Nanobody design against a DUF669 domain-containing protein

The target is a DUF669 domain-containing protein from Bacilli.

Target sequence: MGFSLDFNDVFGGSGGIADGEYEVIINQCNEDASPGGAEFINVDLIIRNDVEQAYPNFHVFHKIWKAKATGKYNMKSLNTIGKACKLQKGKMYPSFEALLQDFVLQTVRVRVKNEKSDYNGKIYPNITGWDVSNTVGPFQHQFKKKRDTQTFSEMKQSGIRMQDQDLPF

Starting nanobody, numbered sequentially along the chain: DVQLQASGGGSVQAGGSLRLSCVASQNISRFYTIGWYRQVPGSQRERVALIKDDRTYYAGSVEGRFTISRDNAKNSIYLQMNNLKPEDSAVYYCRAVLDREYWGQGTQVTVSS

Here is the predicted structure of the unmutated complex.
């Protein structure tokens, strides 16, 4: 096993990945809250390593926020993701959590655009589109093993600082 | 309401094997997902293995060494852990999702070098 530097994966950079379209796996999909109490669904996407594309194994965190005025999520967002996952039309879920878990380990194709936040001026990767994957059959992605210097906490903390701490109400 | 009872943890030397079991109070064929998670003190729980849509999925750190399985007749979920390493030491929790998520109480696995 060798090591190499990836100058696109640096702290303080433009978000690490370029604008483009990527084949991804939905790694996790859970409700969470920002430090300021704003509720969201955190969608953890992994760029697949079984498709020839840039940035394999990188995570992109997409958030779907509850509207403050209504206290509800925009179901159009979730319907869009579900359609891209080819989930069964009309499937009934016994709970919201069951719905979110049905997204987990699905493959989709996403469009990423790095955009400047109106709130803090920082550039973040945004998901601007969701489509059915161009691949067929079960994925062959091999989930990356932890490195000695990278922990689950460090990966989560890095993603949170880039996204959660900069997204107040 | 669903109860999950985890067992089978213990102490083992590196390279050893353990088999974890989780017995559900309801028919496990109705669950959307069934899986095993683990937690080291001070860290978040991490997904180790999952059964979803009759396929199995593993964290990269355990692939090739761990096998998740189920026995619907016994309402049981298993995690066969082979070639254990000290970094596998954690509390292991089974998890199932039906009308909400349910967690077992955990079973400690300790791997000594």
């Amino acid at each position: 096993m060798g090591f190499s530097l990836d100058f696109n994966d640096v702290f303080g950079g433009s978000g690490g990945i370029a604008d483009g379209e990527y084949e991804v796996i939905i790694n996790q999909c859970n409700e969470d809250a920002s430090p300021g109490g704003a509720e969201f669904i955190n969608v953890d996407l992994i760029i697949r390593n079984d498709v020839e594309q840039a940035y394999p194994n990188f995570h992109v965190f997409h958030k779907i926020w509850k509207a403050k005025a209504t206290g509800k999520y925009n179901m159009k967002s979730l319907n869009t993701i579900g359609k891209a996952c080819k989930l069964q039309k009309g499937k009934m879920y016994p709970s919201f959590e069951a719905l979110l878990q049905d997204f987990v380990l699905q493959t989709v194709r996403v469009r990423v655009k790095n955009e400047k936040s109106d709130y803090n001026g920082k550039i973040y990767p945004n998901i601007t589109g969701w489509d059915v994957s161009n691949t067929v059959g079960p994925f062959q992605h091999q989930f990356k093993k932890k490195r000695d210097t990278q922990t689950f906490s460090e990966m989560k903390q890095s993603g949170i600082r880039m996204q959660d701490q900069d997204l107040p109400f | 309401d669903v109860q999950l009872q985890a067992s089978g943890g213990g102490s083992v030397q590196a390279g050893g094997s353990l088999r974890l079991s989780c017995v559900a109070s309801q028919n496990i064929s109705r669950f959307y997902t069934i899986g095993w998670y683990r937690q080291v003190p001070g860290s978040q729980r991490e997904r180790v293995a999952l059964i979803k849509d009759d396929r199995t999925y593993y964290a990269g750190s355990v692939e090739g060494r761990f096998t998740i399985s189920r026995d619907n007749a016994k309402n049981s979920i298993y995690l066969q852990m082979n070639n254990l390493k000290p970094e596998d030491s954690a509390v292991y929790y089974c998890r199932a999702v039906l009308d909400r998520e349910y967690w077992g109480q955990g079973t400690q696995v300790t791997v000594s070098s």

All structures and binding outcomes described here are computed predictions, not measurements.

1. The mutations Arg95Leu and Asp99Ser, both in CDR3, are expected to reduce affinity greatly relative to the parent, the best design so far, which here is the starting nanobody. In the parent, Arg95 forms a salt bridge with target Glu97 and a hydrogen bond with target Gln101, while the backbone of Asp99 bonds to target Ser95. Leucine cannot replace arginine's polar interactions, a possible cause, but the mutant has no reliable pose and the two mutations cannot be separated.

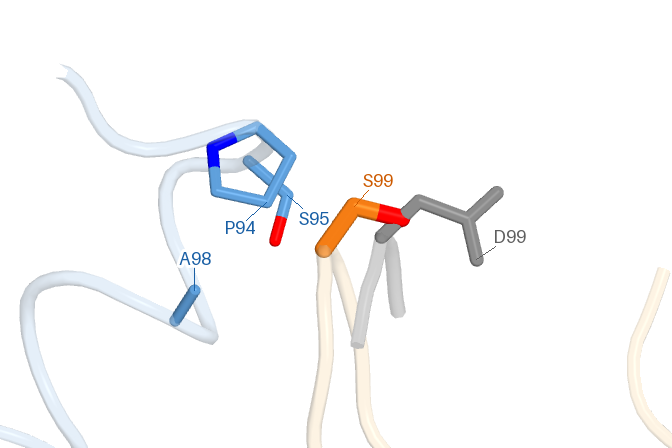
Asp99Ser, laid onto the parent's pose near target Pro94, Ser95 and Ala98, with the old side chain gray, the new one orange and target residues blue. These views use one predicted model apiece and draw its polar contacts as dashes; the discussion ignores those that don't recur across predictions.

2. With Lys52His and Asp53His in CDR2, the mutant is predicted to bind far more weakly. The parent's Lys52 packs against target Asp102, forms a salt bridge with it and hydrogen-bonds to its backbone, while binder Asp53 puts a like charge nearby. Any relief of that repulsion is perhaps outweighed by losing the lysine, although the mutant cannot be placed with confidence.

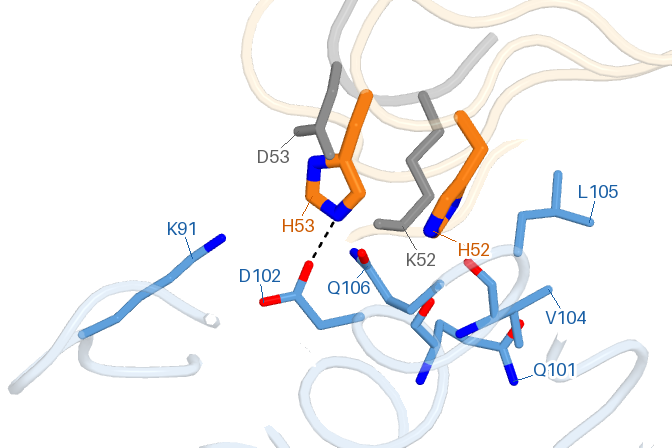
Lys52His and Asp53His, with target residues including Gln101, Asp102 and Val104.

3. The CDR3 pair Val97Lys and Asp99Glu is strongly disfavored by the calculation. Binder Val97 normally rests against Gln101 in a target helix, and Asp99 bonds to target Ser95 through its backbone. Both replacements are longer and may crowd this surface, but no dependable pose emerges to test that idea.

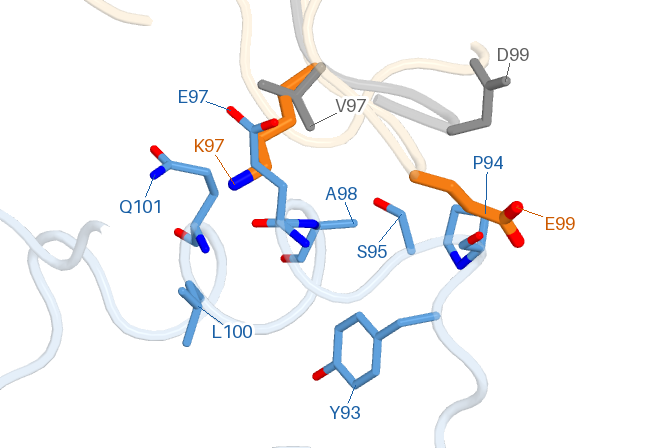
Val97Lys and Asp99Glu, laid onto the parent's pose near target Ser95, Glu97 and Gln101.

4. Thr33Ala in CDR1 and Tyr57Met in CDR2 together give a better predicted binder. Thr33 has no steady target contact, whereas Ala33 packs against target Gln101. Met57 keeps the tyrosine's contact with target Leu105 and exchanges Phe139 for Phe143; a flexible, nonpolar chain plausibly suits this hydrophobic patch. Binder Lys52 gains hydrogen bonds to the backbone of target Gln101 and Val104, and binder Arg55 leaves target Pro138 and bonds to Gln106. Neither mutation can be credited alone, and both pass into the new parent.

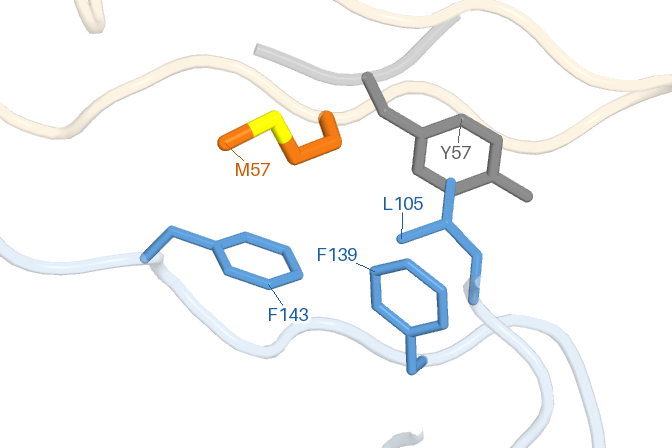
Tyr57Met, with target Leu105, Phe139 and Phe143.

5. Glu101His, in CDR3, is expected to reduce affinity sharply. The binder's glutamate lies near the like charge of target Glu97, and histidine replaces that repulsion with a hydrogen bond and packing. However, the pose shifts, binder Arg95 loses its salt bridge to target Glu97, and binder Asp53 approaches the like charge of target Asp102. The wider rearrangement seems to cost more than the local improvement gains.

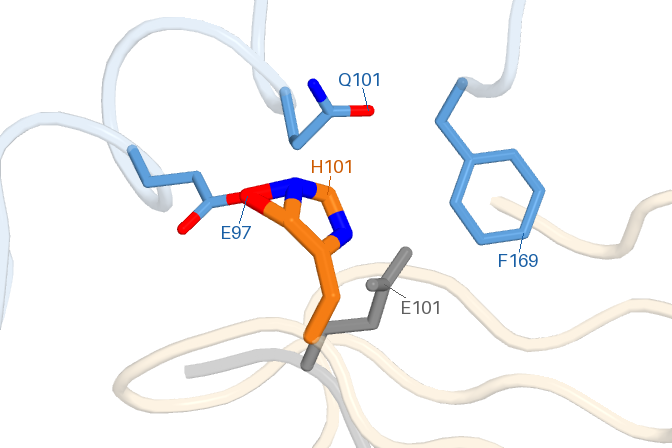
Glu101His, with target Glu97, Gln101 and Phe169.

6. Combining Arg95Gly with Leu98Ala in CDR3 makes a much poorer predicted binder. Glycine removes the side chain that pairs with target Glu97, and alanine shortens a leucine that only grazes target Pro94, Ser95 and Ala98. The resulting pose is uncertain. Arginine's loss is shared with mutant 1 and is a reasonable suspect, though a second mutation accompanies it each time.

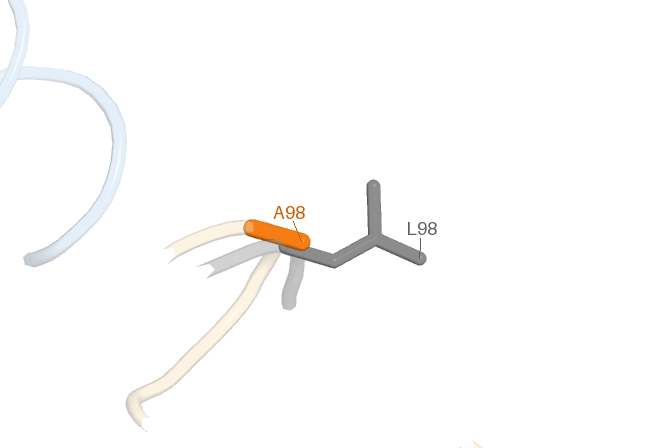
Leu98Ala, laid onto the parent's pose, with no target residue near enough to be drawn.

7. Lys52His alone, in CDR2, is heavily disfavored by the calculation. In this parent the lysine hydrogen-bonds to the backbone of target Gln101, Asp102 and Val104 and forms a salt bridge with Asp102. Histidine is shorter and mostly uncharged, so it probably cannot serve this cluster of oxygen atoms, and no convincing pose is found. This mutation could by itself account for the result of mutant 2.

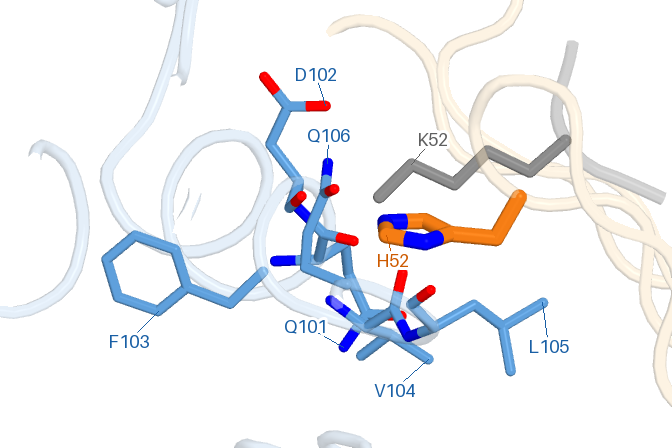
Lys52His, laid onto the parent's pose near target Gln101, Asp102 and Val104.

8. Leu50Val and Thr56Ile, both in CDR2, leave predicted affinity about the same. Valine packs against target Leu105 as leucine does, and position 56 stays at the fringe, brushing target Phe139. Binder Asp99 gains contact with target Pro94, while binder Arg95 and Val97 lose their interactions with target Glu97. The Arg95 salt bridge thus appears dispensable here. The parent is retained.

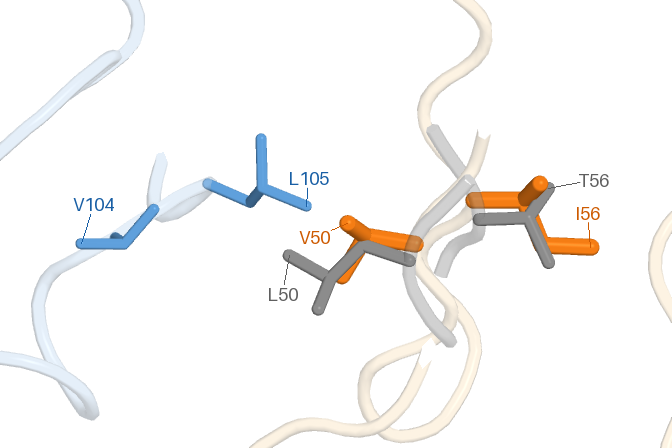
Leu50Val and Thr56Ile, with target Val104 and Leu105.

9. Tyr58Leu, in CDR2, is predicted to bind far more tightly. Both side chains make only glancing contact with target Phe143, so direct contacts do not explain the gain. Elsewhere, binder Tyr32, Asp54 and Asp99 gain packing against target Asp102, Pro138 and Pro94, respectively, while binder Lys52 loses its packing and salt bridge with Asp102. The smaller residue may let the loops settle differently. This mutant becomes the parent.

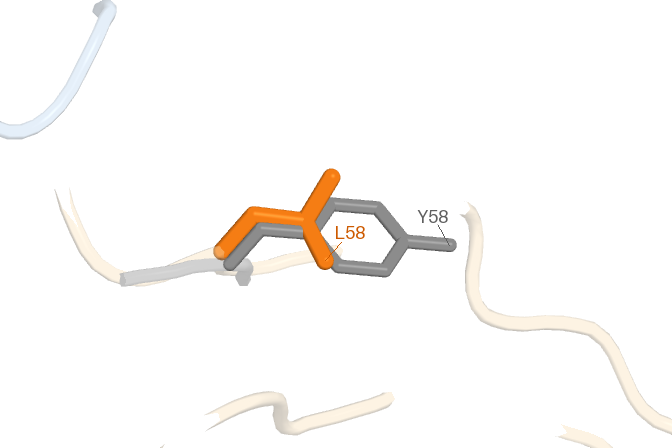
Tyr58Leu, with no target residue within drawing range.

10. Ala33Ser in CDR1 with Leu58Tyr in CDR2 yields a poorer predicted binder. Serine packs against target Gln101 just as alanine does, and the restored tyrosine still only skims target Phe143. The contacts offer no explanation. Undoing the mutation favored in mutant 9 is the likely cause, though serine's share is unknown.

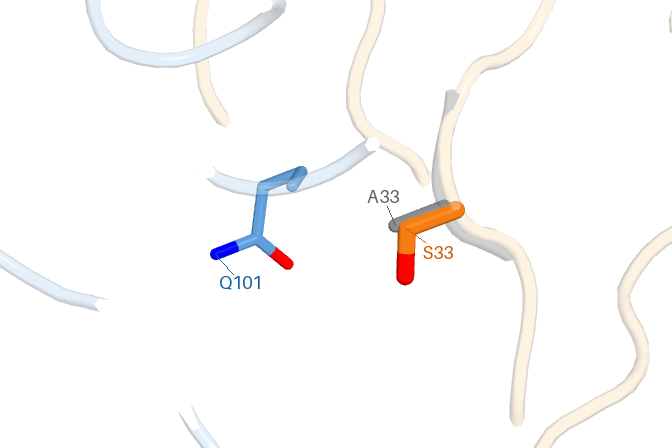
Ala33Ser, with target Gln101.

11. The CDR2 mutation Arg55His is expected to reduce affinity substantially. Arginine packs against target Phe139 and hydrogen-bonds to Gln106 on a target strand; histidine packs against Pro138 and Phe139 but lacks that bond. Binder Lys52 regains its salt bridge with target Asp102 but loses its bond to the Gln101 backbone, and binder Tyr32 and Asp54 lose packing gained in mutant 9. Arginine's long reach and polar tip probably help hold the loop in place.

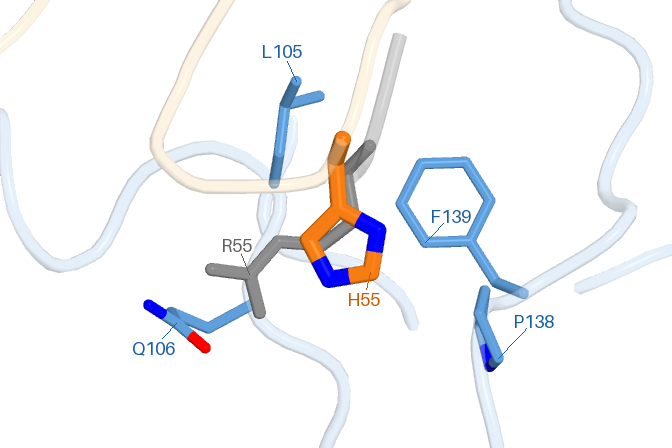
Arg55His, with target Leu105, Gln106, Pro138 and Phe139.

12. A mutant carrying Lys52Pro and Arg55Met in CDR2 is predicted to bind much more weakly. Proline cannot reproduce the lysine's hydrogen bonds to the target backbone and may distort the loop. Methionine could plausibly lie against target Phe139, but cannot replace the arginine's bond to Gln106. The model finds no trustworthy pose, and either mutation might be responsible.

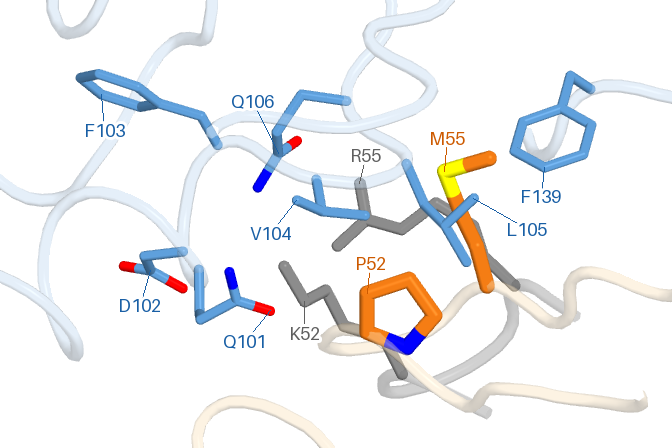
Lys52Pro and Arg55Met, laid onto the parent's pose near target Asp102, Val104, Gln106 and Phe139.

13. Ala33His in CDR1 and Thr56Phe in CDR2 are together expected to enhance affinity. Histidine keeps alanine's packing against target Gln101, adds a hydrogen bond to it and reaches target Val104. Phe56, like the threonine, remains peripheral, near target Phe139 and Phe143. Binder Lys52 trades its bonds to the backbone of target Gln101 and Val104 for a salt bridge with Asp102 and packing on Asp102 and Leu105; binder Arg95 loses its salt bridge. The contacts point toward His33, although it is not tested alone. Both mutations are carried forward.

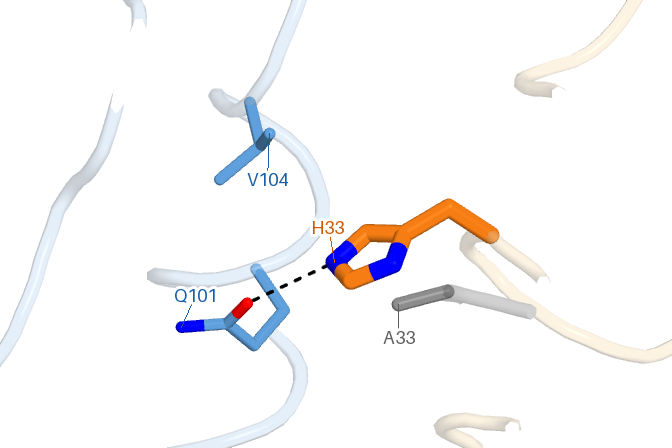
Ala33His, with target Gln101 and Val104.

14. His33Ala in CDR1 plus Met57Tyr in CDR2 gives a far poorer predicted binder. Alanine gives up the hydrogen bond to target Gln101 and the contact with Val104, and tyrosine packs against target Leu105 and Phe139 instead of Leu105 and Phe143. Binder Tyr32 and Lys52 also lose packing, and binder Asp53 again nears the like charge of target Asp102. The result supports His33 and Met57 as a pair without ranking them.

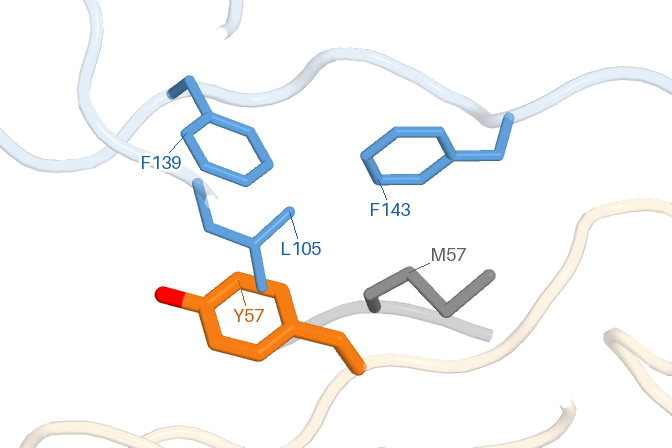
Met57Tyr, with target Leu105, Phe139 and Phe143.

15. Val97Asn, in CDR3, makes little difference to predicted affinity. Asparagine preserves the packing against target Gln101 and adds a hydrogen bond to target Glu97, while binder Tyr32 loses contact with target Pro94. Gain and loss may cancel, suggesting that a compact side chain here can be polar or nonpolar. The parent stays.

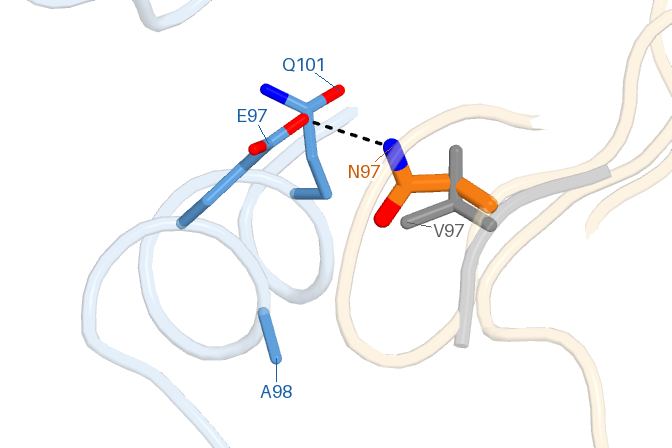
Val97Asn, with target Glu97, Ala98 and Gln101.

16. Asp54Gln, in CDR2, is neither favored nor disfavored by the calculation. Both side chains pack against Pro138 in a target loop, a contact that seems not to need a negative charge. The mutation is not carried forward.

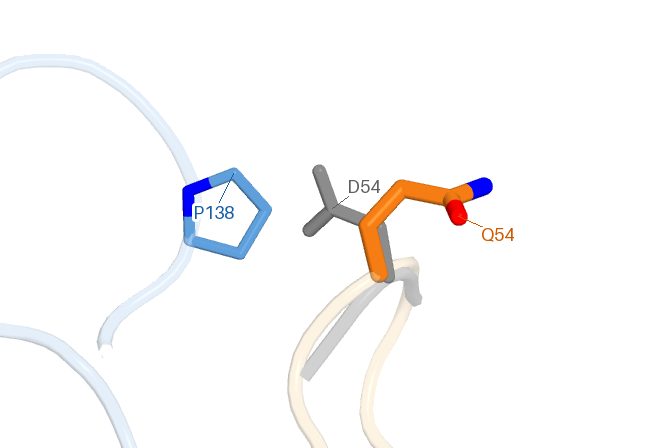
Asp54Gln, with target Pro138.

The best design is mutant 13, which differs from the start by Thr33His, Thr56Phe, Tyr57Met and Tyr58Leu. It has a confidently modelled interface and is predicted to bind far more tightly than the starting nanobody.

Final sequence: DVQLQASGGGSVQAGGSLRLSCVASQNISRFYHIGWYRQVPGSQRERVALIKDDRFMLAGSVEGRFTISRDNAKNSIYLQMNNLKPEDSAVYYCRAVLDREYWGQGTQVTVSS

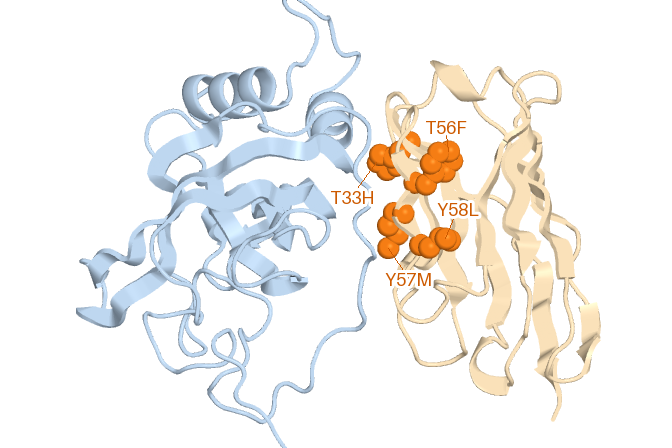
The final complex, with the target pale blue, the binder pale orange and side chains that differ from the start as orange spheres.

For this target, the predictions favor long, positively charged side chains in CDR2: Lys52 at target Asp102 and the adjoining backbone, and Arg55 reaching target Gln106 and Phe139. They also favor His33, packing and hydrogen-bonding at target Gln101, alongside flexible, nonpolar Met57 against target Leu105 and Phe143, though each is tested only with another mutation. Leucine is strongly preferred to tyrosine at binder position 58 despite little direct contact. Binder Tyr32 covers target Tyr93, Pro94 and Ala98, and framework Arg47 hydrogen-bonds to target Asn27; neither is varied, so their importance is untested.

Binder positions 50, 54 and 56 appear tolerant, and position 97 accepts compact valine or asparagine. The predictions argue against histidine at binder positions 52, 55 and 101, even though Glu101 faces a like charge, and advise caution in replacing Arg95 or lengthening residues 97 and 99 together.